Researcher: The target is the bacterial CRISPR-associated endoribonuclease Cas2, and the binder is a 92-residue minibinder.

Target sequence: MWMTVMFDLPVVEKAEQKAATAFRNTLLDMGFEMAQFSVYMRFCSSQGEVDTYSKRVEAALPEGGKVNILTFTDRQYERIQTFHGRNRQTPQKAPDQYDLF

Starting design: GYKRAYRELFRKAMDLMDAVLEEARREGPDFDVRRARRRFRREADRIRREYRRAARRYGREAEALGDRYPDQNRQAKEMLFQLVEILLEDLQ

Modelled complex:
Amino acid sequence: MWMTVMFDLPVVEKAEQKAATAFRNTLLDMGFEMAQFSVYMRFCSSQGEVDTYSKRVEAALPEGGKVNILTFTDRQYERIQTFHGRNRQTPQKAPDQYDLF
Amino acid sequence: GYKRAYRELFRKAMDLMDAVLEEARREGPDFDVRRARRRFRREADRIRREYRRAARRYGREAEALGDRYPDQNRQAKEMLFQLVEILLEDLQ
């Protein structure tokens, strides 16, 4: 299953810009990949893993930010990859867990 | 500046997604997917028109600065709308 994090963060003040950058880096450190600006996705092997990372993402959210966290099946994720780019020809497949080590 | 304008447009797209999902959760089995999809598409098209207006108003300034944020913001909004379509499709 695939966890998707979409966010809107305040970025007017320099401190806010720094916090937004730190949040993006935190998502990357958790293993999320940027699908679009402010849209990040991570493969999760179980609902328990989704719940764990959802708590971590919410705890890392900067003040004044809004985050939407959605879970998609592998089939839905393949459809997302097919439609994400206008001329995409091959959907991105979920990574093999054995290849992640 | 134009970054604030684009951020506000993306927030409208997120709010539209929230409204659709909250209605689906609230109505449960009584959720009228076809009506919700029509309303979503109408509202999404309104937001797309606002994006086109912003591009006309700010496009030269952003291009002169080499700033990719307007295009990145617009692409993210379109991905968000595609996610809503997929979720609505699976509710039927």

How does the binder sit?

Modeller: Every structure and outcome here is a prediction, and none rests on a measurement. The binder presents helices 1 and 3. On helix 1, Arg7 and Arg11 form salt bridges with target Asp8, while Asp15 and Asp18 pair with target Lys66. Binder Met14, Met17 and Leu21 lie against the target's strands.

On helix 3, Tyr69 and Gln72 meet target Phe37. Binder Met79, Leu80, Leu83, Ile86 and Leu87 cover a largely nonpolar surface including target Met6, Val39, Phe72 and Ile80, and binder Glu89 and Asp90 pair with target Arg79.

Researcher: What does L83P do, in helix 3?

Modeller: It underperforms the starting design in silico by a wide margin. Leucine rests against target Phe72 and Ile80, whereas the proline mutant cannot be placed reliably. Proline lacks a backbone amide hydrogen, so it probably disrupts the helix as well as removing nonpolar contact.

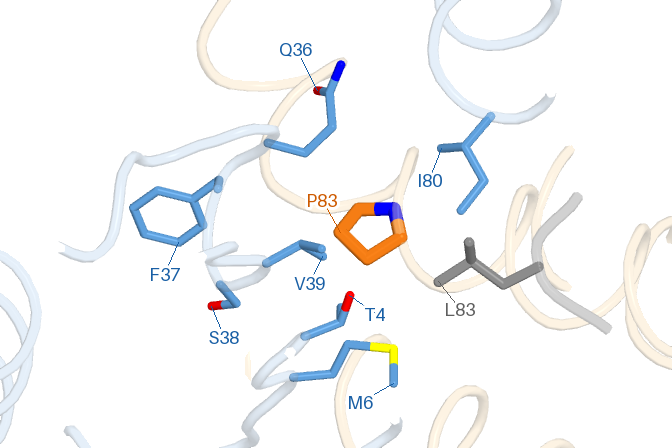
L83P laid onto the earlier pose, with the old side chain gray, the new one orange, and target residues including Met6, Val39 and Ile80 blue. Dashes in these pictures mark polar contacts in a single prediction; the text follows the consensus of the predictions, so the two can differ.

Researcher: And R11Y, in helix 1?

Modeller: This mutant underperforms the start in silico. Tyrosine still touches target Asp8 and Lys66, but both the salt bridge to Asp8 and the like charge beside Lys66 disappear. Binder Met14 also loses target Asp8, while binder Met17 and Ile86 gain target Asn68 and Phe83, respectively. The lost bridge or the bulky ring could be responsible.

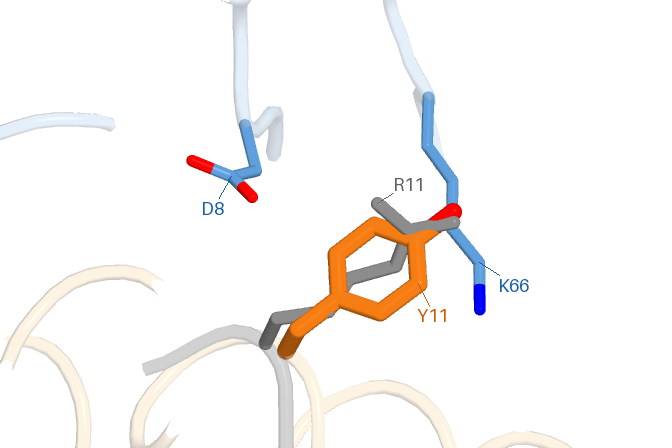
R11Y with target Asp8 and Lys66.

Researcher: How does L83E fare?

Modeller: In silico it severely underperforms the start. Where leucine met target Phe72 and Ile80, glutamate yields no trustworthy binding arrangement. Glutamate is generally comfortable in helices, so the likely problem is the cost of burying a charge against nonpolar side chains.

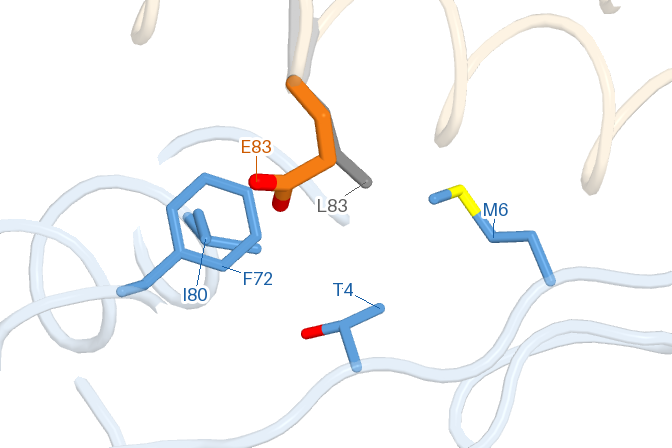
L83E laid onto the earlier pose, with target Thr4, Met6, Phe72 and Ile80.

Researcher: What about M17W, in helix 1?

Modeller: It comes out level with the start. Methionine touches target Met6 and Leu70, and tryptophan keeps only Leu70. The large ring seems to be accommodated without engaging more of the strands.

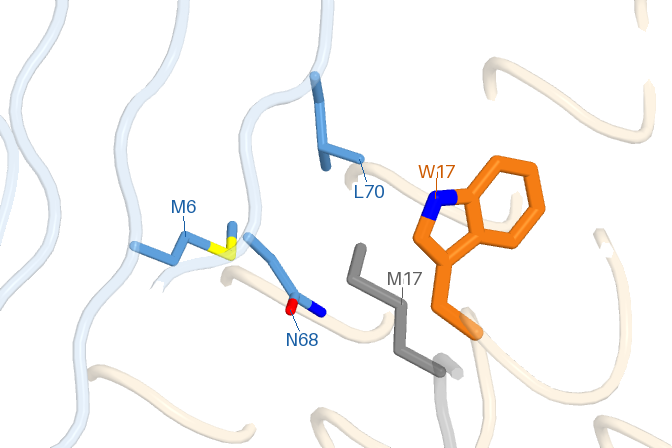
M17W with target Met6, Asn68 and Leu70.

Researcher: And D90P, near the end of helix 3?

Modeller: That swap heavily underperforms the start in silico. Aspartate hydrogen-bonds to target Gln76 and forms a salt bridge with Arg79; with proline, the binder's placement becomes uncertain. The loss of those polar links, a distorted helix, or both could explain it.

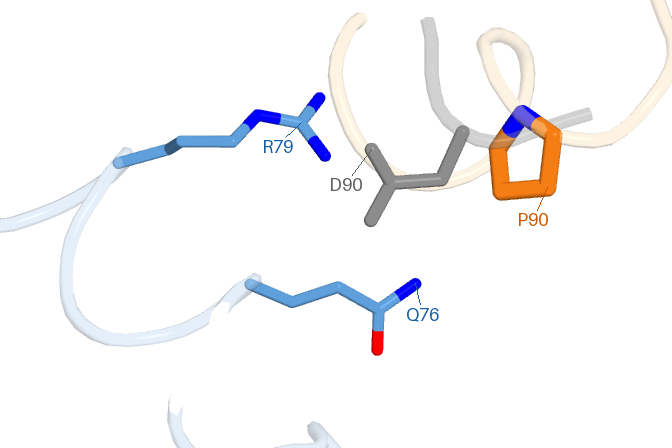
D90P with target Gln76 and Arg79.

Researcher: What happens with R11S?

Modeller: It performs about as well as the start. Serine only grazes target Asp8, giving up the salt bridge and the contact with target Lys66. The bridge therefore looks dispensable, which suggests that tyrosine's trouble is its size or shape.

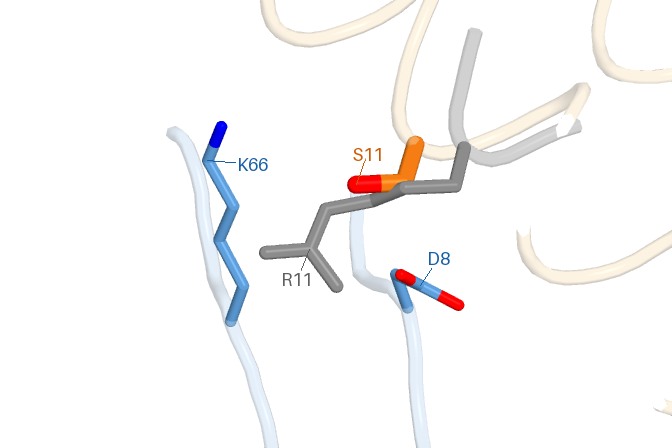
R11S with target Asp8 and Lys66.

Researcher: How about R4W, early in helix 1?

Modeller: The result is essentially unchanged. Arginine brushes target Val12, in a loop, and tryptophan finds no lasting partner. This position seems too peripheral for a large nonpolar group to help.

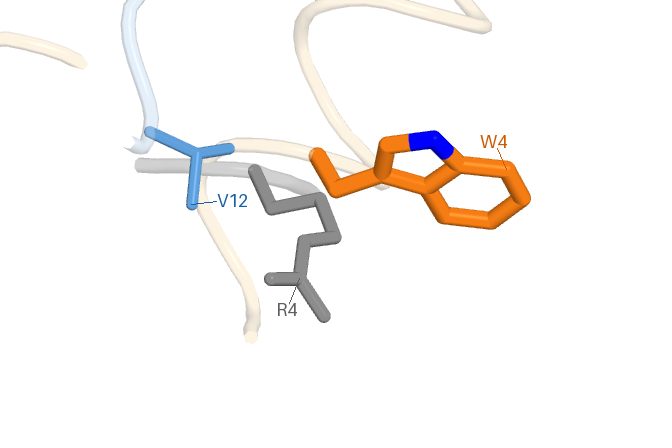
R4W with target Val12.

Researcher: What does K77A do, in helix 3?

Modeller: It outperforms the start in silico and becomes the best design so far, so Ala77 is carried forward. Neither lysine nor alanine makes a persistent target contact, so the contacts do not explain the gain. Alanine's strong preference for helices might steady the binder itself.

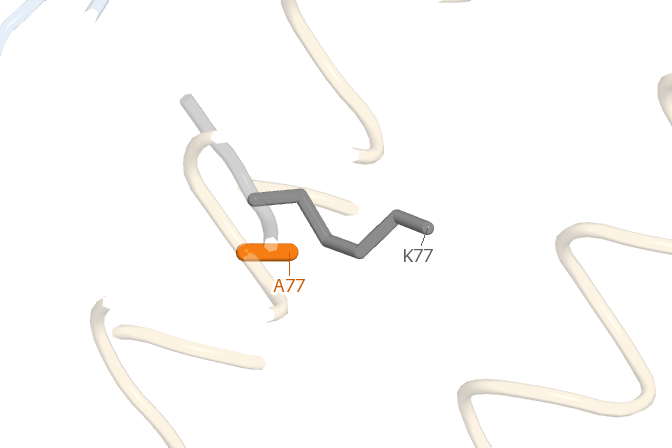
K77A, with no target residue near enough to draw.

Researcher: On that background, what about M14Q, in helix 1?

Modeller: It roughly ties with the best design so far. Methionine lies against target Phe7, Asp8, Lys66, Val67 and Asn68, with a backbone hydrogen bond to Asn68. Glutamine touches Lys66 and hydrogen-bonds to Asn68. Elsewhere, binder Lys3 and Tyr69 gain target Val11, and binder Met17 gains target Asn68, perhaps offsetting the smaller footprint.

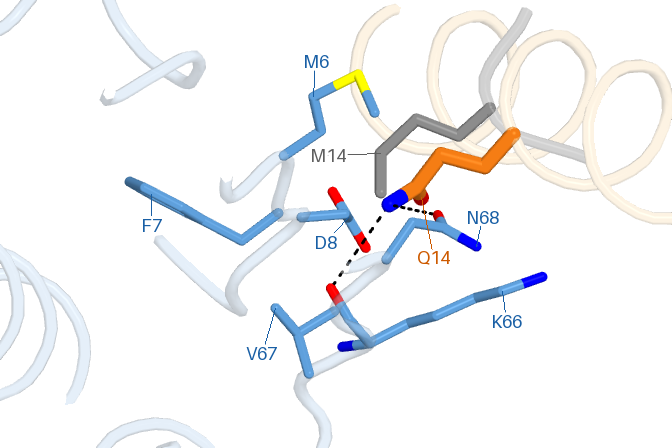
M14Q with target Phe7, Asp8, Lys66 and Asn68 among its neighbours.

Researcher: And A76G, in helix 3?

Modeller: There is no clear difference from the best design so far. Alanine lightly touches target Gln36, Phe37 and Val39, and glycine keeps faint contact with Gln36 and Val39. The methyl group apparently contributes little.

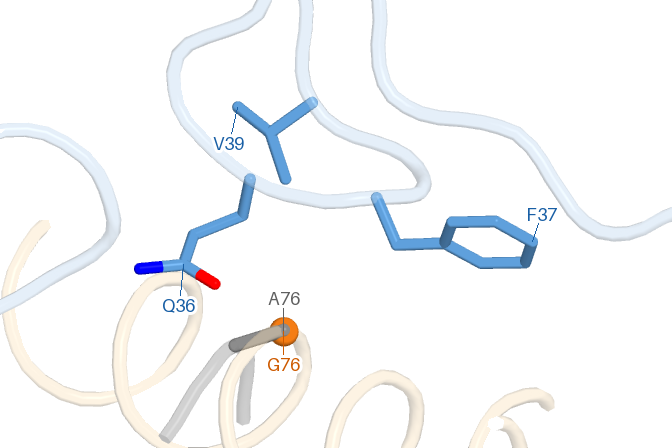
A76G with target Gln36, Phe37 and Val39.

Researcher: How does M17L compare?

Modeller: It matches the best design so far. Leucine meets target Met6 and Leu70 just as methionine does. Taken with the tryptophan result, this suggests that the site accepts nonpolar side chains of various shapes.

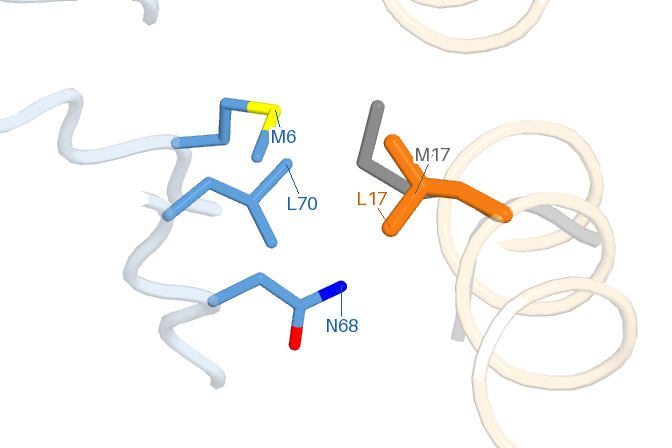
M17L with target Met6, Asn68 and Leu70.

Researcher: What about A76S?

Modeller: In silico, this mutant outperforms the best design so far, and Ser76 is kept alongside Ala77. Where alanine only skimmed the surface, serine sits against target Ser38 and hydrogen-bonds to the backbone of Phe37 and Ser38, although binder Leu80 loosens its contact with target Met6. A loop can leave backbone groups free for a small hydroxyl to reach. That plausibly explains the gain, since neither alanine nor glycine offers such a group.

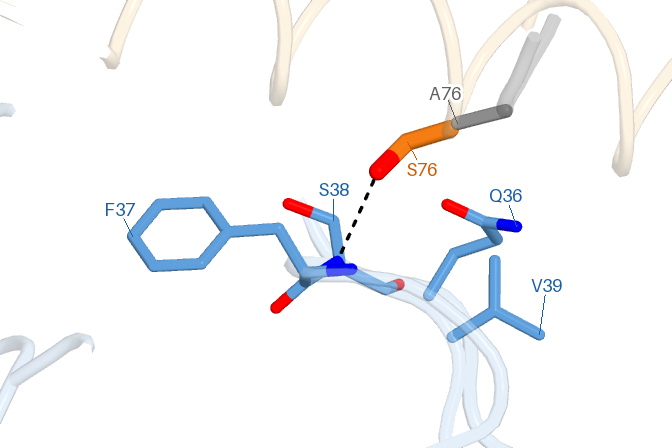
A76S with target Gln36, Phe37, Ser38 and Val39.

Researcher: With both swaps in place, what does L80V do in helix 3?

Modeller: It is on a par with the best design so far. Leucine now only brushes target Met6, and valine makes firmer contact with it. Any benefit may be too small to matter, or offset by valine's weaker preference for helices.

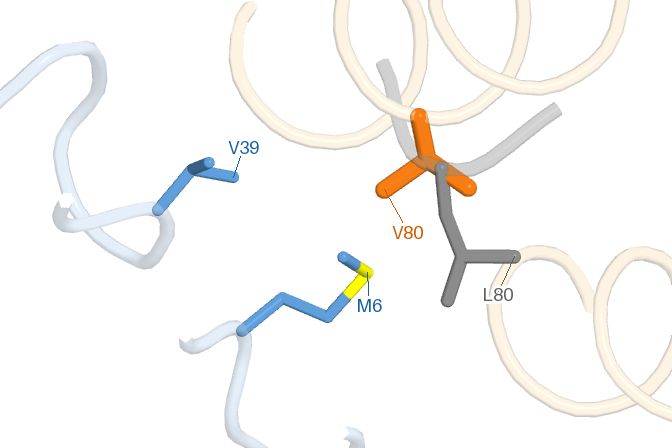
L80V with target Met6 and Val39.

Researcher: And Q72E, earlier in that helix?

Modeller: The swap is neutral. Glutamine and glutamate both lean against target Phe37. Their similar shapes probably preserve the contact, and the added charge brings no evident advantage or penalty.

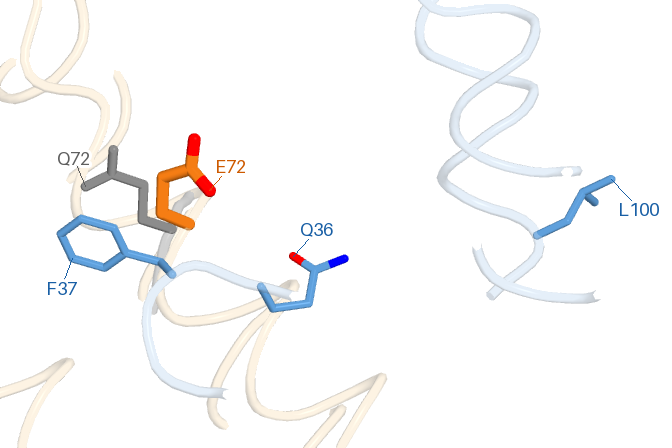
Q72E with target Gln36, Phe37 and Leu100.

Researcher: What happens with E89V, toward the end of helix 3?

Modeller: It holds even with the best design so far. The salt bridge to target Arg79 gives way to a glancing contact. Binder Asp90 still pairs with that arginine, which may make the glutamate redundant.

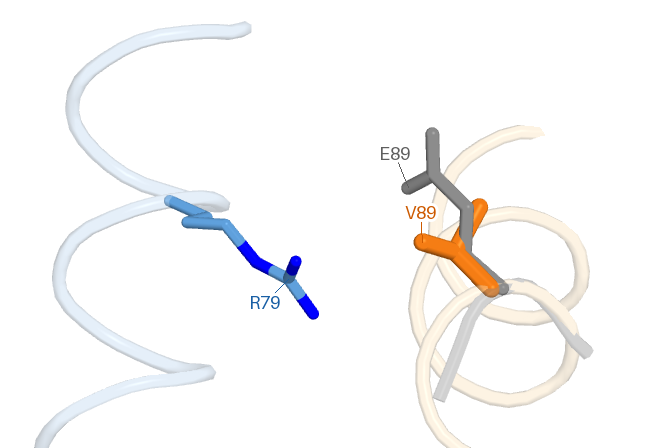
E89V with target Arg79.

Researcher: How does L83F do?

Modeller: It neither outperforms nor underperforms the best design so far in silico. Phenylalanine keeps target Phe72 and Ile80 and also reaches Thr4, Met6, Val39 and Leu70. Binder Leu80 gains target Met6, and binder Leu87 gains target Leu70. However, binder Arg7 stops resting against target Leu9, and binder Ser76 loses its hydrogen bond to target Ser38. The site seems to accept a larger nonpolar group, but broader contact brings no net gain.

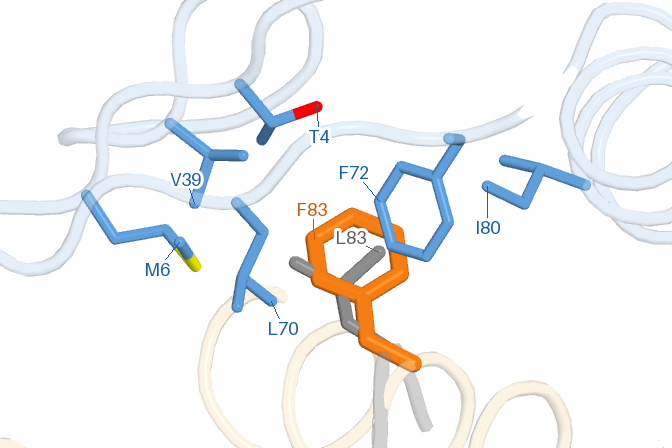
L83F with target Thr4, Met6, Val39, Leu70, Phe72 and Ile80.

Researcher: Back in helix 1, what about R11H?

Modeller: The outcome is much the same as for the best design so far. Histidine replaces the salt bridge to target Asp8 with a hydrogen bond and still touches target Lys66. A ring is thus tolerated here, and tyrosine's may simply fit less well.

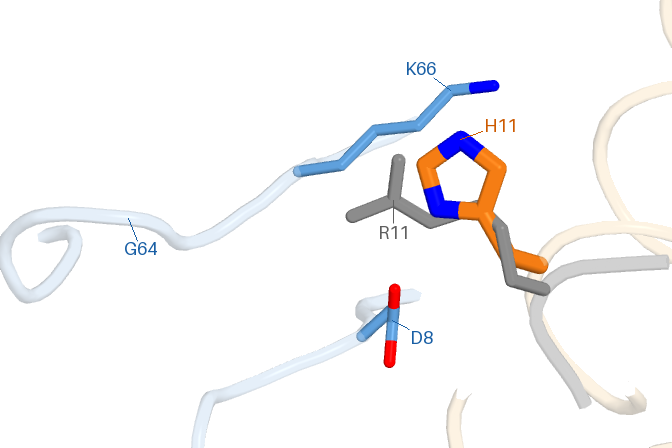
R11H with target Asp8, Gly64 and Lys66.

Researcher: And R7H, a helical turn earlier?

Modeller: This mutant also draws level. Arginine lies along target Asp8, Leu9 and Pro10, forming a salt bridge with Asp8 and hydrogen bonds to the backbone of Leu9 and Gly64. Histidine touches Leu9 and hydrogen-bonds to its backbone and to Asp8. Meanwhile, binder Arg4 gains target Val12, and binder Leu83 gains target Met6. Keeping polar links to Asp8 and Leu9 may be enough.

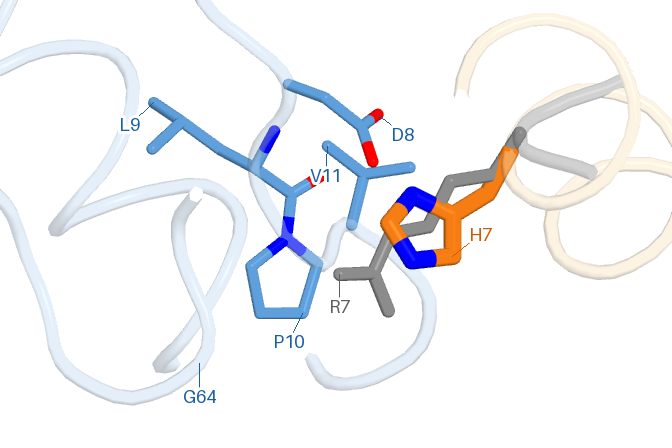
R7H with target Asp8, Leu9, Pro10, Val11 and Gly64.

Researcher: What does Y69V do, in helix 3?

Modeller: It underperforms the best design so far in silico. Tyrosine, which began beside target Phe37, rests on target Val11 in this design, while valine has no consistent target contact. Binder Ser76 also loses its hydrogen bond to the backbone of target Phe37. Tyrosine's reach probably helps seat this part of the helix against the target's loops.

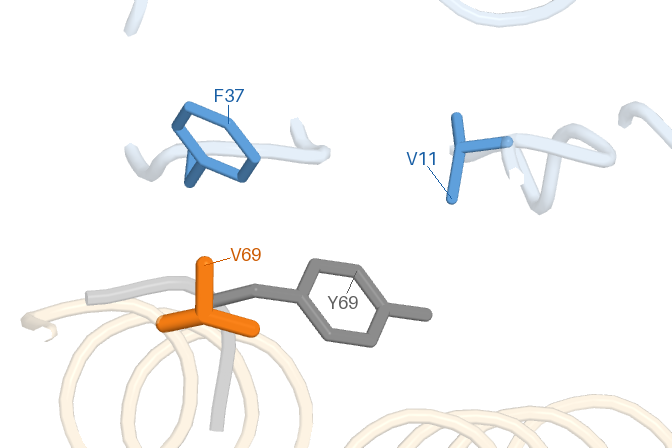
Y69V with target Val11 and Phe37.

Researcher: Which design is best overall?

Modeller: The one carrying K77A and A76S, which outperforms the start in silico and has a confidently predicted interface.

Final design: GYKRAYRELFRKAMDLMDAVLEEARREGPDFDVRRARRRFRREADRIRREYRRAARRYGREAEALGDRYPDQNRQSAEMLFQLVEILLEDLQ

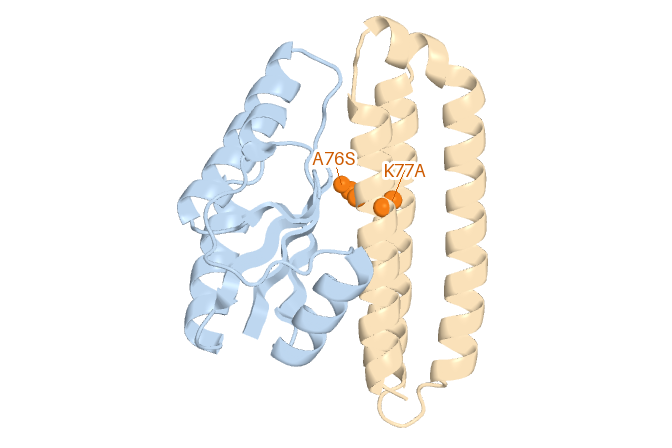
The whole final complex, with the target pale blue, the binder pale orange, and the side chains changed by A76S and K77A as orange spheres.

Researcher: So what does this target want from a binder?

Modeller: The predictions favor a nonpolar centre flanked by polar contacts. Binder position 83 suits leucine or phenylalanine against target Phe72 and Ile80. At binder position 76 they favor serine, whose hydroxyl can reach the target's loop backbone, and at 69 they prefer tyrosine to the shorter valine. Alanine is favored over lysine at 77, possibly for the helix's sake. Binder Asp90 is worth retaining opposite target Gln76 and Arg79, though a proline swap alone cannot show that its charge is needed.

Helix 1 appears more forgiving. Position 7 takes arginine or histidine to engage target Asp8 and Leu9, position 14 takes methionine or glutamine, and position 17 accepts varied nonpolar groups. Binder Asp15 and Asp18 pair with target Lys66 in the modelled complex, but remain untested. The salt bridges from binder positions 11 and 89 each look optional.

The predictions argue against proline at binder positions 83 and 90, a negative charge at 83, and tyrosine at 11. Extra contact alone does not guarantee stronger predicted binding.